A phenylalanine on a helix of the target, flanked by the nonpolar side chains of nearby strands, marks this binding site on bacterial V-type ATP synthase subunit F. The binder is a three-helix miniprotein of 83 residues.

Target sequence: MAVITDAETATGFRLAGVEVHEASDPQAALPHLRALVAADYGLVAVNESLLKGTEDEVSRLMRDRDLPIIIPFPAPQEHLESGEDYIARLVKEHIGFYVKLR

Starting binder: SNSTMELIELMIQLFKVFVKAYKKMKKKGKSKKDRKEFKKEAKGHFKILFPFIVFGDEISEEAIEELKELVRELIKEWKEILN

Folding the sequences together gives this model.
């Protein structure tokens, strides 16, 4: 598993022992994504801001492939909310999803 | 904290179990449609869960424990695919 994200969140993933590739914009993220897909990764998480405008390129890259699962995740640096408010919102969304599955 | 580290470890385990279960479904000859649906469901969970690897220190202990229980249940459920 590997992560493509901005420098601000990269440190947290590295401290958790996760392989991280930094990118500042979607065009800088594409080469990292191509390399990880070619290296037969099972799961690649990407800060969703780094996928803006590259959806067609990613679809072409994933043509005829089952893996990796590419996970866009939100991050607070694109929101004006505090990190605490952002996390509280994610917890609320997750609990709501969990209740629906039961 | 210790609870936050336990959550991160469980999430990493969940990601590894997903990859193994997906590969097992393919080896068992599960249809492409069934595997795509499993991937879609897993992606929904991961999209919500993944940020907590980085931001887990910013949530309450109660929320951490609820997330740990969810992840444990998913691990158990998906491990049955490996049997």
């Amino acid at each position: 598993m590997a992560v493509i994200t901005d420098a601000e969140t990269a440190t947290g993933f590295r401290l958790a022992g996760v392989e991280v590739h930094e990118a500042s914009d979607p065009q800088a993220a594409l080469p990292h994504l191509r390399a990880l897909v070619a290296a037969d990764y099972g799961l690649v998480a990407v800060n969703e801001s780094l996928l803006k405008g590259t959806e067609d390129e990613v679809s072409r890259l994933m043509r005829d492939r089952d893996l990796p699962i590419i996970i866009p995740f939100p991050a607070p640096q694109e929101h004006l909310e505090s990190g605490e408010d952002y996390i509280a919102r994610l917890v609320k969304e997750h609990i709501g999803f969990y209740v629906k599955l039961r | 904290s210790n609870s936050t580290m336990e959550l991160i470890e469980l999430m990493i385990q969940l990601f590894k179990v997903f990859v193994k279960a997906y590969k097992k479904m393919k080896k068992k000859g599960k249809s492409k449609k069934d595997r795509k649906e499993f991937k879609k469901e897993a992606k929904g969970h991961f999209k919500i869960l993944f940020p907590f690897i980085v931001f887990g220190d910013e949530i309450s202990e109660e929320a951490i424990e609820e997330l740990k229980e969810l992840v444990r249940e998913l691990i158990k459920e998906w491990k049955e695919i490996l049997n």

All structures and effects described here come from computation, and none has been measured. Each mutant is compared with the template, the best design up to that point.

What does F18->P do in the binder's first helix?

Prediction: The modelled interface deteriorates sharply. Binder F18 rests against target I69, whereas the mutant cannot be placed reliably on the target. Proline removes the ring and a backbone hydrogen-bond donor, so it may disrupt the helix as well as the contact.

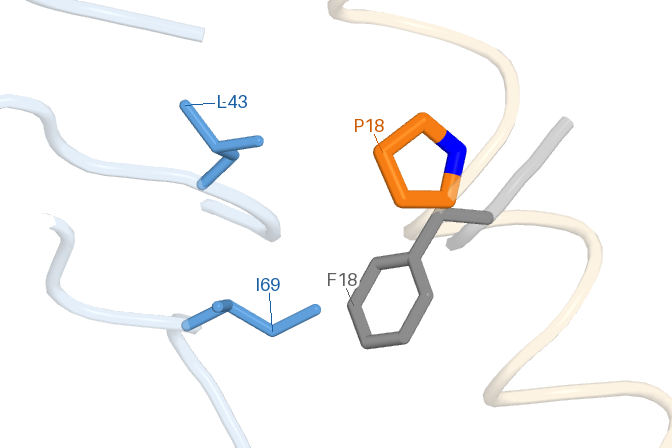
Binder F18->P near target L43 and I69, with the old side chain gray, the new one orange and target residues blue. Here and below, any dashes link polar atoms that lie close in one sampled model; some don't hold up in repeat predictions, and the text doesn't count them.

How does L49->N fare in the second helix?

Prediction: The modelled interface deteriorates. Leucine lies against target H94, but asparagine finds no lasting partner. The binder shifts, and new contacts with target F97 and G83 apparently fail to compensate.

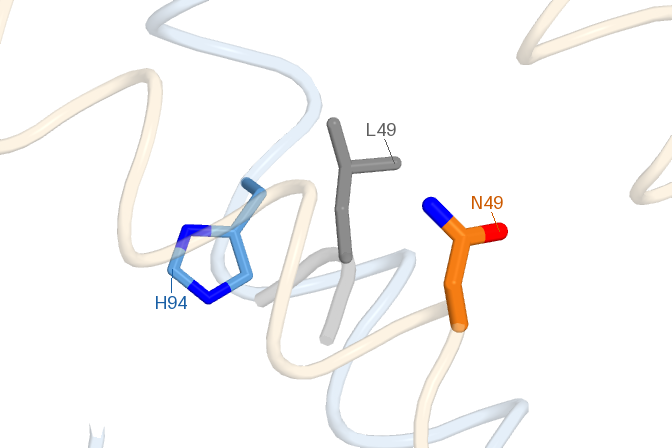
Binder L49->N beside target H94.

What follows from K23->V in the first helix?

Prediction: This mutant's modelled interface deteriorates. The long lysine reaches target L67, which valine only grazes. Shorter reach and valine's poorer fit to helices may both contribute, despite a new hydrogen bond from binder E58 to the backbone of target E84.

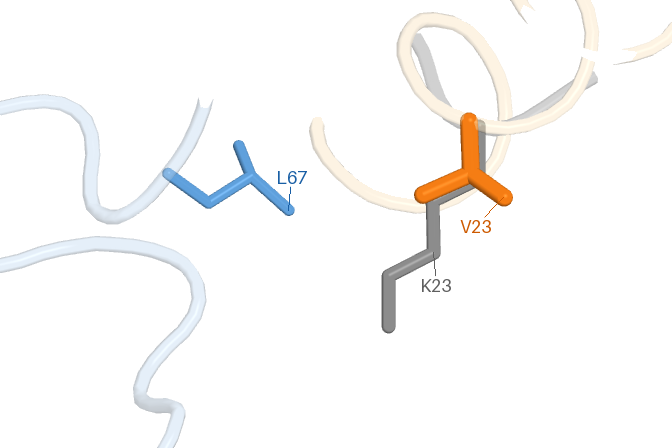
Binder K23->V beside target L67.

What happens with A63->R in the third helix?

Prediction: The change makes the modelled interface deteriorate. Alanine sits against target V91, while arginine gives up that contact and merely brushes target A88. A long, charged side chain seems ill suited to this close nonpolar approach.

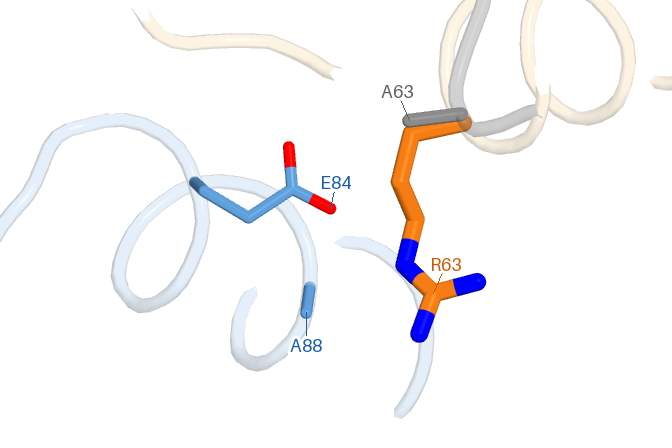
Binder A63->R near target E84 and A88, with the old binder laid onto the new pose.

And F50->R in the second helix?

Prediction: The modelled interface deteriorates severely. Binder F50 nestles among target M1, V3, F13, A45 and F73, and with arginine no dependable arrangement of the complex emerges. The likely cause is the cost of burying a charge in a hydrophobic pocket.

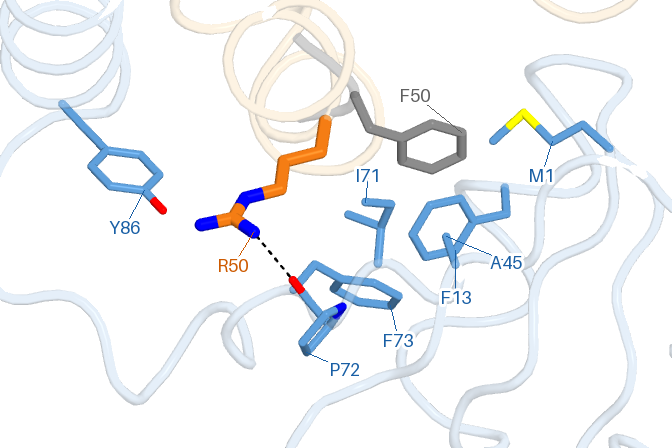
Binder F50->R among target M1, F13, A45, I71, P72, F73 and Y86.

What does F50->L do at the same position?

Prediction: The modelled interface improves. Leucine keeps target A45 and F73 and adds I71, while letting go of M1, V3 and F13. It preserves the nonpolar character and may fit more comfortably against the target's strands than the larger ring. L50 enters the template.

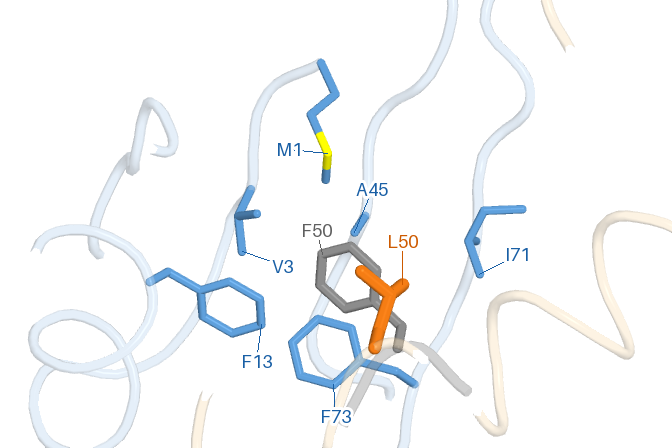
Binder F50->L among target M1, V3, F13, A45, I71 and F73.

How does K43->M play out in the second helix?

Prediction: With methionine, the modelled interface deteriorates. Both side chains lie across target I69 and I71, and binder K47 gains a contact with target P72. The contacts do not explain the decline.

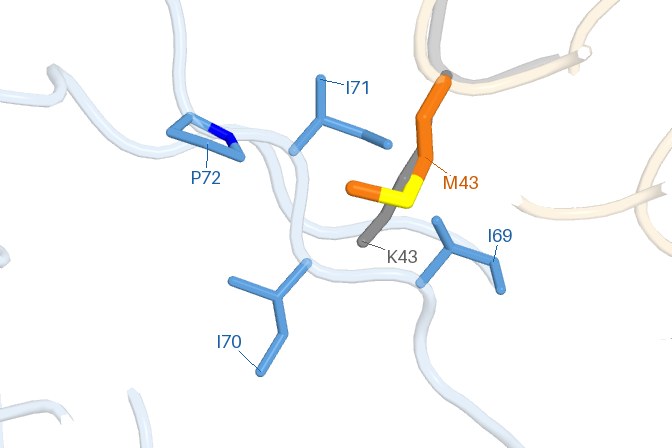
Binder K43->M along target I69, I70, I71 and P72.

What about H45->Q, further along that helix?

Prediction: The modelled interface deteriorates. Histidine leans on target F97 and L101, whereas glutamine only skims target K100. The flat ring probably offers those hydrophobic residues a better surface than a flexible amide does.

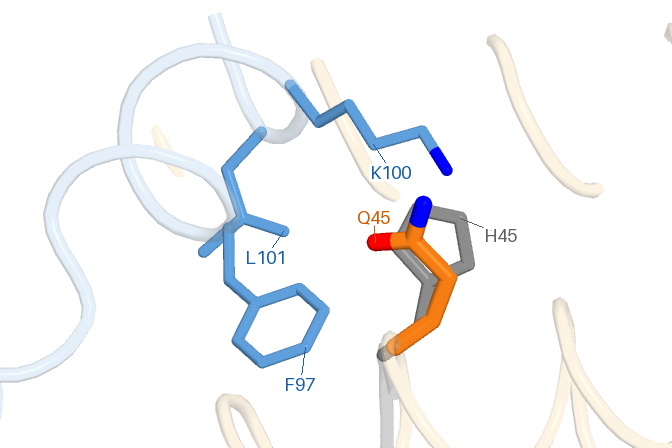
Binder H45->Q near target F97, K100 and L101.

What comes of I48->M + L70->T, in the second and third helices?

Prediction: The modelled interface is essentially unchanged. Methionine retains isoleucine's contacts with target H94 and F97, while threonine loses leucine's contacts with target Y98 and L101. Those contacts may be dispensable, or the two changes may offset each other. Neither is kept.

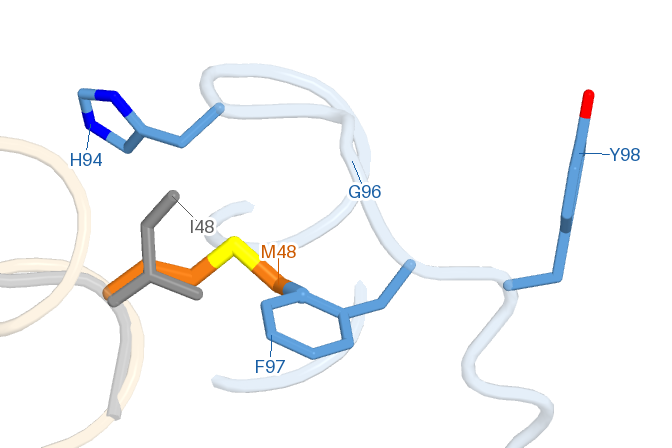
Binder I48->M near target H94, G96, F97 and Y98.

How does the design respond to R35->H in the second helix?

Prediction: Its modelled interface deteriorates. In the template, arginine lightly touches target D66, but histidine has no stable contact. Binder K39 also loses its hydrogen bond to the backbone of that aspartate. A long, positive side chain plausibly suits this acidic loop residue better.

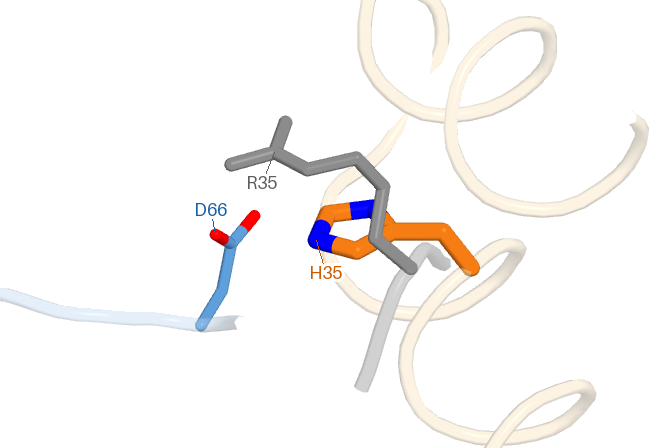
Binder R35->H near target D66.

What is the effect of F46->Q in the middle of the second helix?

Prediction: The modelled interface deteriorates. Phenylalanine spans target L43 and I71, and glutamine holds only I71. The binder moves, separating its F15 from target L43 and its H45 from target F97, which suggests that the ring helps seat both helices.

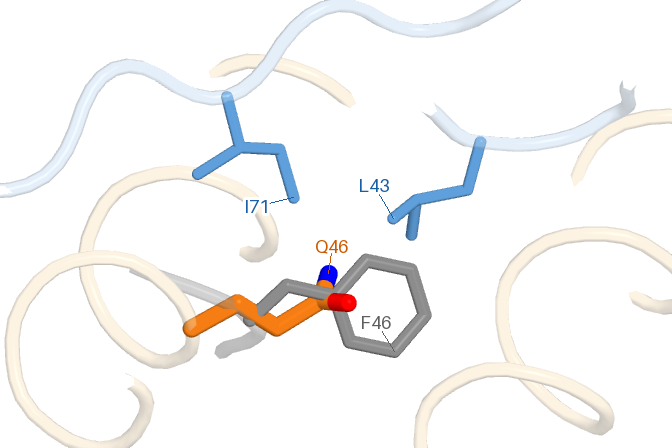
Binder F46->Q beside target L43 and I71.

What do I48->E + I53->L do together in the second helix?

Prediction: Together they make the modelled interface deteriorate. Glutamate stays against target H94 and F97 and adds a hydrogen bond to H94, while leucine meets target F13 as isoleucine does. Binder E58 ends up close to the like-charged target E84. That repulsion or partial burial of the new glutamate could be costly, but neither change is tested alone.

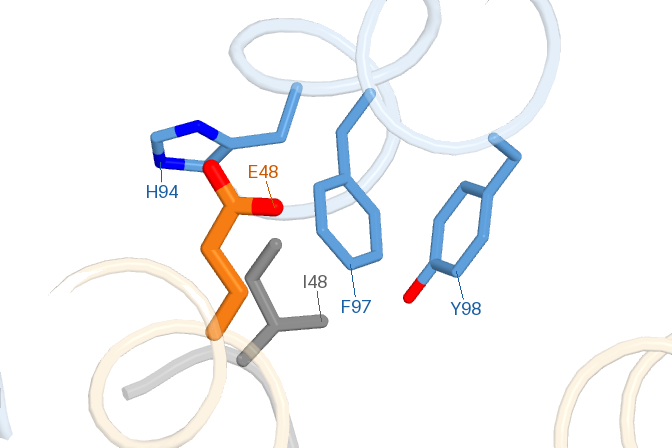
Binder I48->E near target H94, F97 and Y98.

How does F46->N compare with the template?

Prediction: Here the modelled interface deteriorates. Like glutamine, asparagine keeps target I71, loses target L43 and is accompanied by a shift of the binder. Both amides seem to lack the broad nonpolar surface needed to cover these two strand residues.

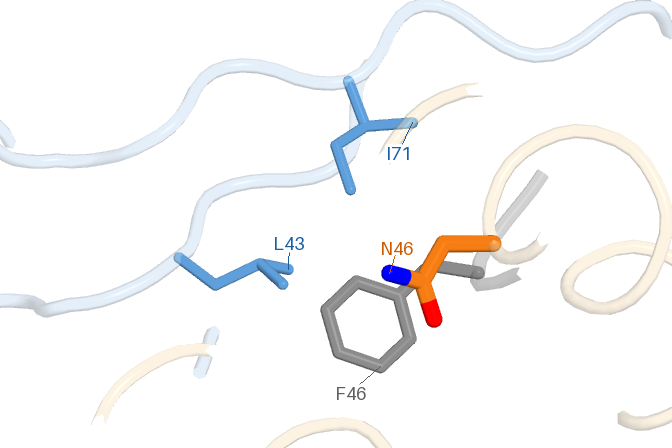
Binder F46->N beside target L43 and I71.

What happens with K47->R, one position along?

Prediction: The modelled interface improves. Arginine preserves lysine's salt bridge with target E48 and its contact with target P74, and adds a hydrogen bond to the backbone of target P72. Its broad guanidinium group can engage several acceptors at once, a plausible source of the gain. R47 joins L50 in the template.

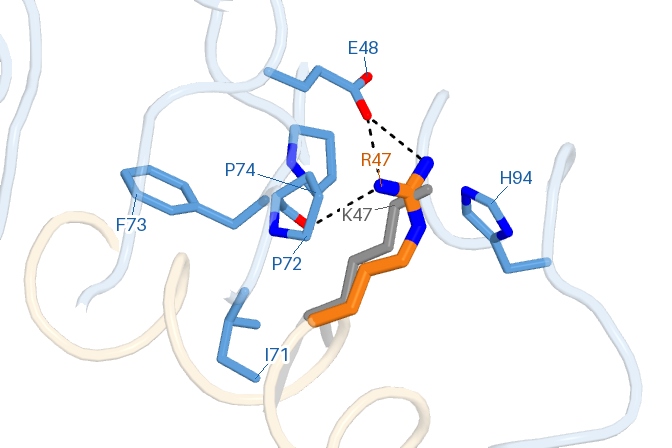
Binder K47->R among target E48, I71, P72, F73, P74 and H94.

What results from G44->F + P51->A, both in the second helix?

Prediction: With this pair, the modelled interface improves. Glycine hardly reaches target F97, whereas phenylalanine settles against target V91 and H94. Proline contacts target P74, Y86 and L90, while alanine meets Y86 and I87.

The binder repositions, bringing its M5 to target A16 and its M11 to target M1. Losses include the salt bridge between binder R47 and target E48. Added nonpolar surface may help, as may replacing two residues that favor helices poorly, but the credit cannot be divided. Both changes pass into the template.

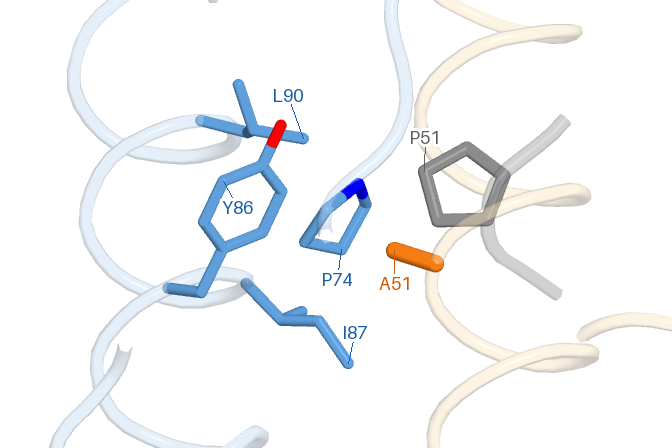
Binder P51->A near target P74, Y86, I87 and L90.

What does V54->T do late in the second helix?

Prediction: The modelled interface deteriorates. Valine touches target F73, P74 and P76, and threonine retains only the prolines. The two side chains are similar in shape, so the likely cost is a hydroxyl replacing a methyl in nonpolar surroundings.

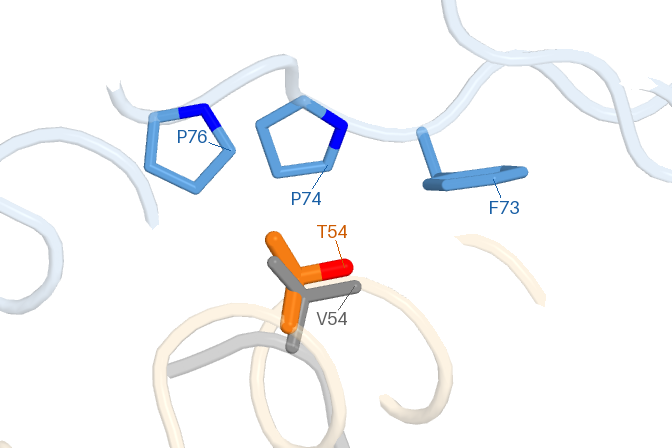
Binder V54->T beside target F73, P74 and P76.

Which design comes out best overall?

It carries G44->F + K47->R + F50->L + P51->A. Its interface is predicted with confidence and is far better than that of the starting model.

Final binder: SNSTMELIELMIQLFKVFVKAYKKMKKKGKSKKDRKEFKKEAKFHFRILLAFIVFGDEISEEAIEELKELVRELIKEWKEILN

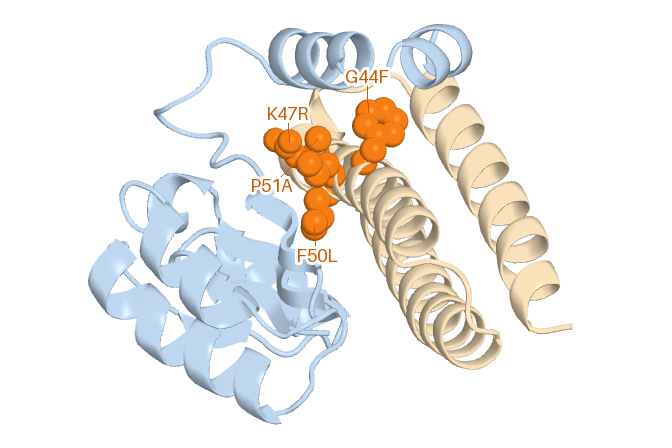
The whole final complex, with the target pale blue, the binder pale orange and side chains that differ from the start as orange spheres.

What does this target want from a binder?

The predictions favor a nonpolar face on the second helix laid across the target's strands. Binder F46 covers target L43, I69 and I71, binder L50 sits among target F13, A45, I71 and F73, and binder V54 meets target F73, P74 and P76. At position 50, leucine is preferred to the larger phenylalanine. Binder F44 and A51 are favored as a pair, facing the target stretch from Y86 to H94, while binder F15 and F18 extend the hydrophobic surface from the first helix.

Around this core, the models favor long, positive side chains. Binder K26, R35 and K39 engage target D66, and binder K43 lies along target I69 and I71. Arginine is preferred to lysine at binder position 47, where it hydrogen-bonds to target Y86 in the final complex.

The predictions argue against proline at binder position 18, polar replacements at 46, 49 and 54, and arginine at 50 or 63. They also favor leaving binder K23, R35, K43 and H45 in place over the substitutes tried.